# Substitutions in a nanobody against ribosomal protein uS10

The target is small ribosomal subunit protein uS10: MTQSARIKLTSTSLPKLDGVCTEILGIGKKTGVRVKGPTPLPVKRLNVVTRKSPCGNGTETYEKWEMRMHRRIIDLNADDKAIRQLMRLKIPDDVYIELSLK

The starting nanobody, numbered sequentially along its chain: QVKLQESGGGLVQPGGSLRLSCASSVPIIIFKDLGWYRQAPGKQRELVAGITDSGSTNYADSVKGRFTISRDDAKNTVFLQMNSLTTEDTAVYYCNAYLEWYNTKADYWGQGTQVTVSS

Predicted structure:
Amino acid sequence: MTQSARIKLTSTSLPKLDGVCTEILGIGKKTGVRVKGPTPLPVKRLNVVTRKSPCGNGTETYEKWEMRMHRRIIDLNADDKAIRQLMRLKIPDDVYIELSLK
Amino acid sequence: QVKLQESGGGLVQPGGSLRLSCASSVPIIIFKDLGWYRQAPGKQRELVAGITDSGSTNYADSVKGRFTISRDDAKNTVFLQMNSLTTEDTAVYYCNAYLEWYNTKADYWGQGTQVTVSS
Repeated sequence: MTQSARIKLTSTSLPKLDGVCTEILGIGKKTGVRVKGPTPLPVKRLNVVTRKSPCGNGTETYEKWEMRMHRRIIDLNADDKAIRQLMRLKIPDDVYIELSLK
Repeated sequence: QVKLQESGGGLVQPGGSLRLSCASSVPIIIFKDLGWYRQAPGKQRELVAGITDSGSTNYADSVKGRFTISRDDAKNTVFLQMNSLTTEDTAVYYCNAYLEWYNTKADYWGQGTQVTVSS
């Protein structure tokens, strides 16, 4: 039995993101299932505003930080062997990974 | 799309047996937990039996020794064997499957099958 699935990956680290994508593609090649991707998505930009310490003059200031979230999509038609390997996949904790069953 | 379809419910006399089946449209090996719940009229839905991806089972105290949950991964089906039924087992029985994989957590439910135990 094969199952159409979509994996969405998000990370601030390109090397870790691409490494996980390579592992998923490797699972596809080892098990012989059809894999499409990784397809890059537009970078998501998140702004974080923090209040700096007012130490010294009493005037409040703010610091703006930007986080760049790189995103990839991989589609695959997984059989039981591929699913078992995907379920045991180890990923870095700063890679966000979601599964959608089609 | 994940679809769960229950079957095997019906009317049975006290002391009788029924076997419920839950067929999945996707491989059941993908789920961390599979289970059966029931809801009697005027009561809250309660866990009846669960089975994990490692094969560990758990049962509600009210059904221990009488009900057996099992799974057939090749057929993508979960079963509930119900023996020694009493009128207190009358309820709608629901199949549940729980997917947990990193940042994905989702429960899937069947439509339910009616079990009625009556003399």

Nothing here was tested at the bench, so every structure and every effect on binding is a model's prediction.

## Round 1: L99N and T104Q

Both substitutions sit in the binder's CDR3, where L99 grazes target L99 and L101, and T104 hydrogen-bonds to the backbone of target L99. The variant's predicted binding falls far short of the parent's, the parent being the best design so far. The model cannot place it confidently on the target, and the two changes cannot be judged separately.

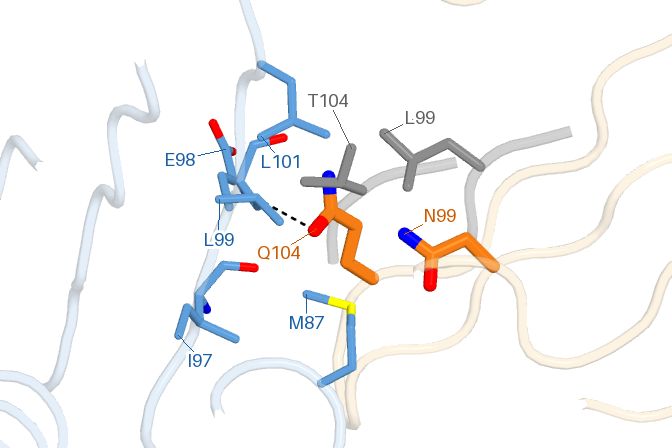
L99N and T104Q beside target M87, I97, L99 and L101, with old side chains gray, new ones orange and target residues blue. Each close-up shows one of several predicted models, with close polar atoms joined by dashes; the description keeps to bonds found in a majority of the models.

## Round 2: N103Y

In CDR3, N103 rests against target Y96 and hydrogen-bonds to the backbone of target I97 through both its backbone and its side chain. What N103Y does is reduce predicted binding. Tyrosine still touches Y96, but the bonds to I97 vanish, and binder Y102 stops packing against target L89. A small amide probably fits this strand's edge better than a long side chain.

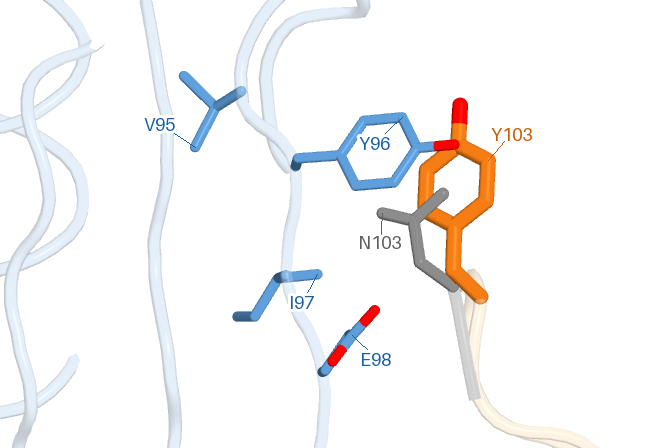
N103Y with target V95, Y96, I97 and E98.

## Round 3: Y102L

Binder Y102, also in CDR3, hydrogen-bonds to the backbone of target L89 and nestles against L89, I91 and I97. With Y102L, predicted affinity is sharply down, and no reliable binding mode emerges. Leucine is greasy enough for these neighbors, but its side chain cannot hydrogen-bond, which may be the problem.

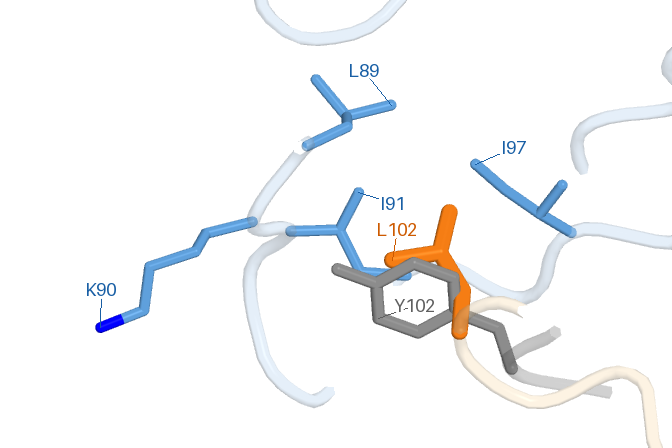
Y102L with target L89, K90, I91 and I97.

## Round 4: Y102P

Proline now replaces the same tyrosine, which lies between target L89, I91 and I97. This variant is one to drop, with far weaker predicted binding and no dependable placement. Proline offers neither a flat ring nor a hydrogen-bond donor, and it may also distort the loop.

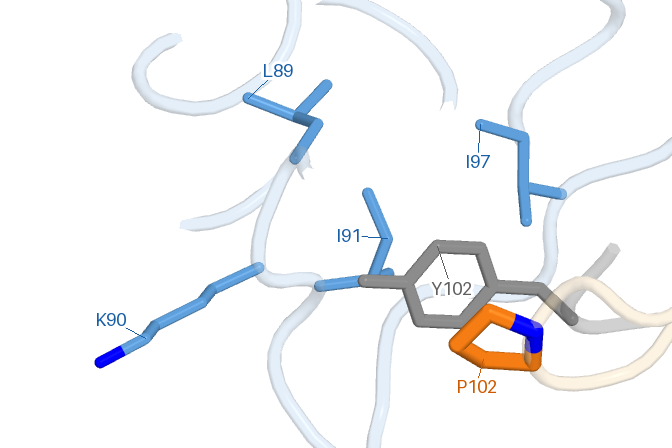
Y102P with target L89, K90, I91 and I97.

## Round 5: T104Y

This time binder T104, hydrogen-bonded to the backbone of target L99, changes alone. T104Y probably leaves the nanobody binding much less tightly, according to the model, which finds no convincing complex. Tyrosine keeps a hydroxyl but likely holds it too far out to make threonine's bond.

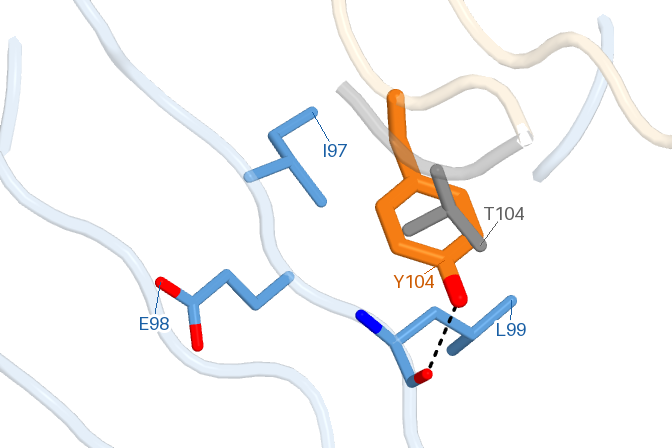
T104Y with target I97, E98 and L99.

## Round 6: P27V and N103R

P27, in the binder's CDR1, leans on target M1, Q3 and I83, while N103 touches Y96 and bonds to I97. In predicted binding, the advantage goes to the parent. V27 retains only I83, R103 retains only Y96, and binder Q1 loses its backbone bond to target K102. Either substitution could be responsible, though losing the I97 bonds echoes N103Y.

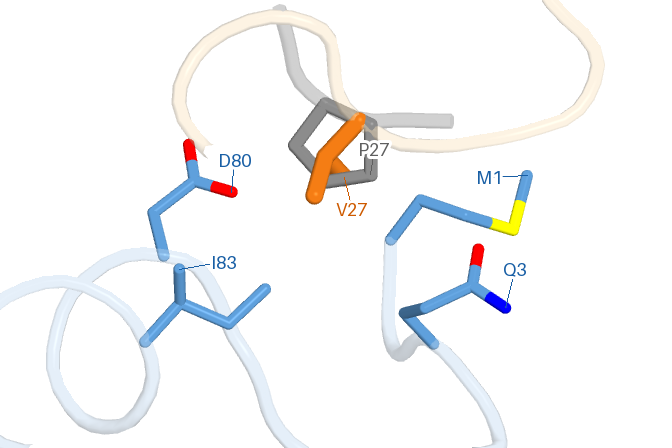
P27V with target M1, Q3, D80 and I83.

## Round 7: T104N

Asparagine takes over from binder T104, the partner of target L99's backbone. The variant is predicted to underperform the parent badly, and its position on the target is uncertain. Being small and polar seems insufficient here; threonine's short reach and branched shape may both matter.

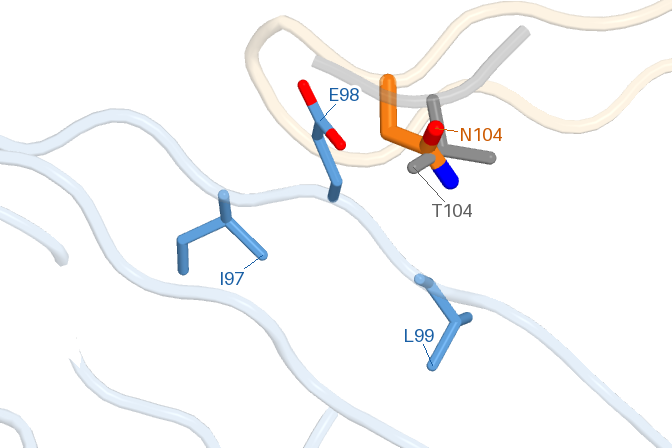
T104N with target I97, E98 and L99.

## Round 8: L99Y

Binder L99, only lightly in touch with target L99 and L101, becomes tyrosine. The effect is a steep reduction in predicted binding, with no trustworthy complex. Such faint contacts do not explain the loss, so perhaps leucine helps hold CDR3 in shape.

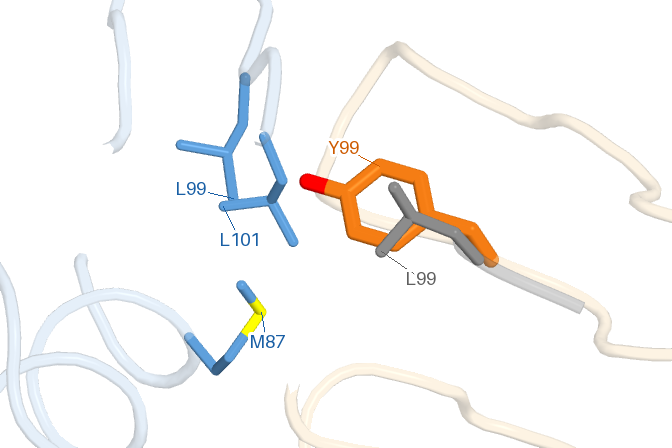
L99Y with target M87, L99 and L101.

## Round 9: L99D and Y102W

These substitutions replace the binder leucine that brushes target L99 and L101 and the tyrosine that bonds to target L89. Predicted affinity is far down, and the model settles on no firm arrangement. Aspartate puts a charge near hydrophobic residues and tryptophan adds bulk, but neither can be singled out.

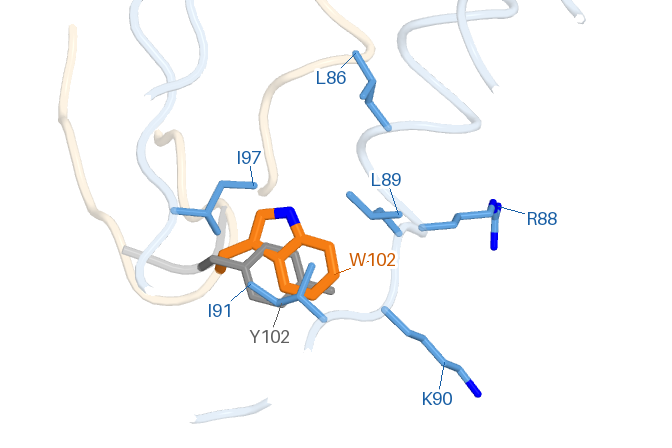
Y102W with target L86, L89, I91 and I97, the variant overlaid on the parent's pose.

## Round 10: A106P

A106, further along the binder's CDR3, has no lasting contact with the target. The A106P variant is a discard, predicted to bind far worse and lacking a credible pose. Contacts offer no explanation, but proline restricts the backbone and removes its NH, which could upset the loop.

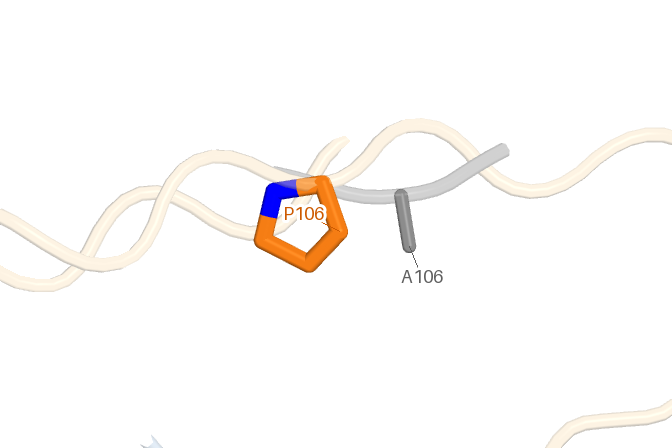
A106P, with no target residue near enough to draw.

## Round 11: P27Q

Back in CDR1, glutamine replaces the proline that sits against target M1, Q3 and I83. The prediction is that P27Q probably leaves the nanobody binding more tightly, and it becomes the parent. Q27 gives up Q3, keeps M1 and I83, and adds hydrogen bonds to M1's backbone and to D80. Its amide seems to reach polar partners that proline and valine cannot use.

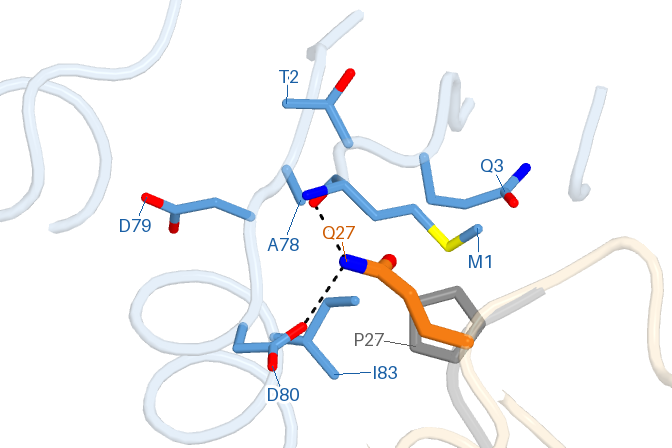
P27Q with target M1, Q3, D80 and I83.

## Round 12: Y102S

On the P27Q parent, serine replaces the tyrosine that bonds to target L89 and touches I91 and I97. The parent wins the predicted comparison by a wide margin, and the variant cannot be placed with confidence. Serine has a hydroxyl, but is likely too short to reach L89 or fill the space.

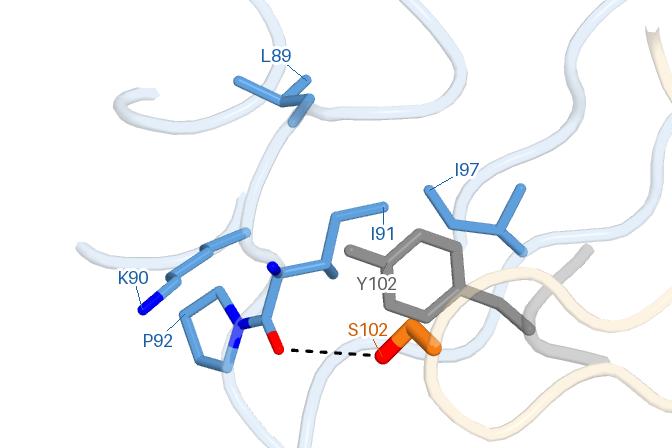
Y102S with target L89, K90, I91 and I97.

## Round 13: I30F and Y102H

I30, in CDR1, touches target I83, M87 and L101, while Y102 bonds to L89 and lies against L89, I91 and I97. The variant outperforms the parent in predicted binding, and both substitutions carry forward.

F30 keeps isoleucine's partners and adds target Q3 and L99, plausibly covering more of a largely hydrophobic surface. H102 no longer packs against L89 but preserves the backbone bond and the contacts with I91 and I97, suggesting that a modest ring with a donor suits this site. Elsewhere, binder W101 picks up target L89 and E98, and Q27 loses its bond to D80. The gain cannot be assigned to either substitution alone.

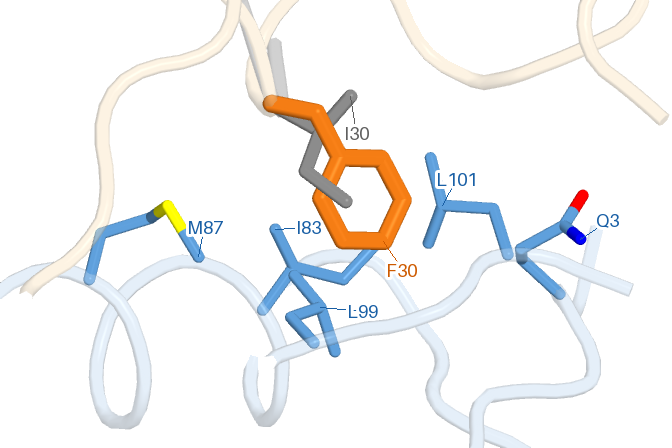
I30F with target Q3, I83, M87, L99 and L101.

## Round 14: L99V and W101Y

Binder L99 now rests against target L99. W101, also in CDR3, contacts target I7, L86, M87, L89, I97, E98 and L99, and hydrogen-bonds to L86's backbone. Together, these substitutions greatly reduce predicted binding and leave no reliable pose. Tyrosine may underfill tryptophan's pocket, but every variant altering binder L99 has fared badly, so the cause is unresolved.

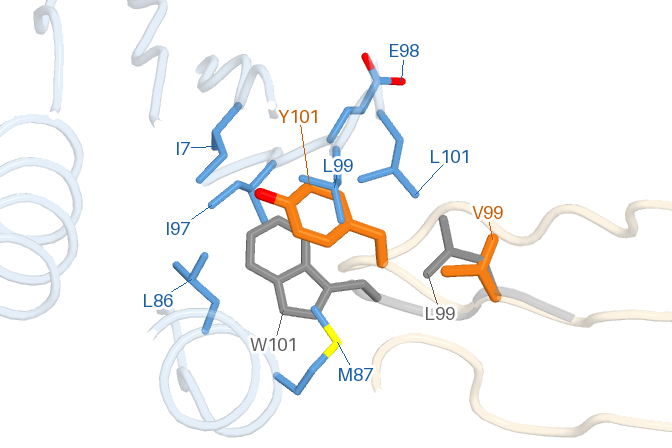
W101Y and L99V with target I7, L86, M87, I97 and L99, overlaid on the parent's pose.

## Round 15: I29W

I29, in the binder's CDR1, lies along the target helix at D80, I83 and R84. With I29W, predicted affinity drops steeply and no confident complex forms. The indole is probably too bulky for this spot.

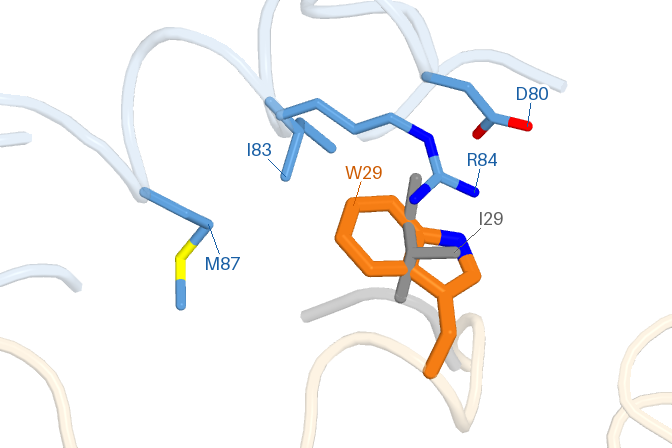
I29W with target D80, I83, R84 and M87.

## Round 16: I29L

Leucine replaces the same isoleucine, beside target D80, I83 and R84. This variant is a keeper, predicted to bind better than the parent. L29 touches the same residues, while binder Q27 gains a hydrogen bond to the backbone of target A78. Moving the side chain's branch point may let CDR1 settle more comfortably.

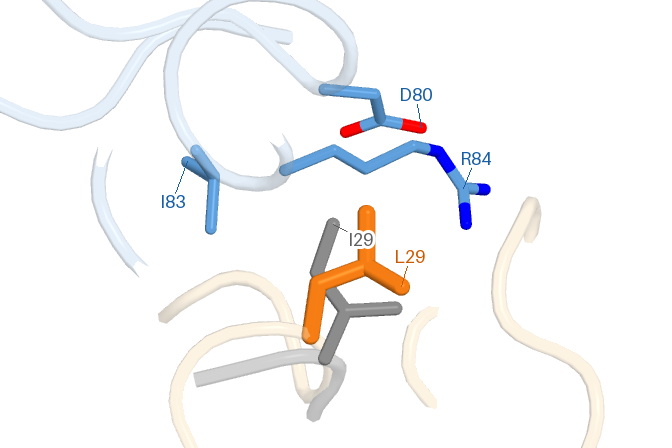
I29L with target D80, I83 and R84.

## The final design and what uS10 wants

The best design carries P27Q, I29L, I30F and Y102H. It has a confidently modelled interface and far better predicted binding than the start.

Its sequence is: QVKLQESGGGLVQPGGSLRLSCASSVQILFFKDLGWYRQAPGKQRELVAGITDSGSTNYADSVKGRFTISRDDAKNTVFLQMNSLTTEDTAVYYCNAYLEWHNTKADYWGQGTQVTVSS

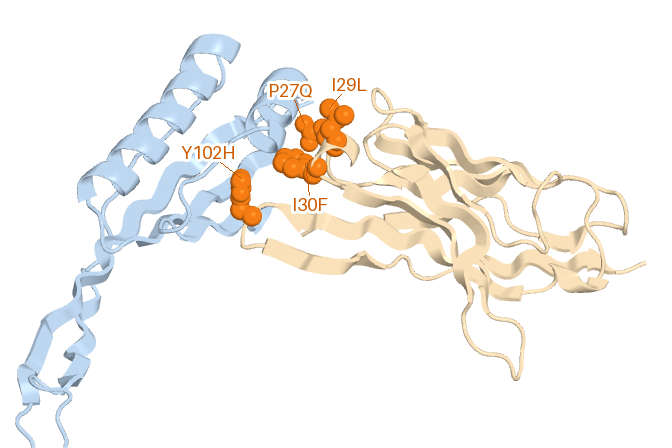
The final complex, with the target pale blue, the binder pale orange and the changed side chains as orange spheres.

In CDR1, the predictions favor glutamine at 27, bonding to the backbone of target M1 and A78, and leucine at 29 against the helix, where tryptophan is best avoided. Phenylalanine at 30 fits the patch around target I83, M87, L99 and L101, although it was only tried alongside Y102H.

In CDR3, they favor keeping W101 between the target's helix and strands, though it was never changed alone. Position 102 appears to need a ring that can hydrogen-bond to target L89, such as histidine or tyrosine. N103 and T104 supply short polar side chains for the backbone of target I97 and L99, and larger replacements fare worse. The predictions also argue against replacing binder L99 or putting proline at 106, even though those positions have little or no contact with the target.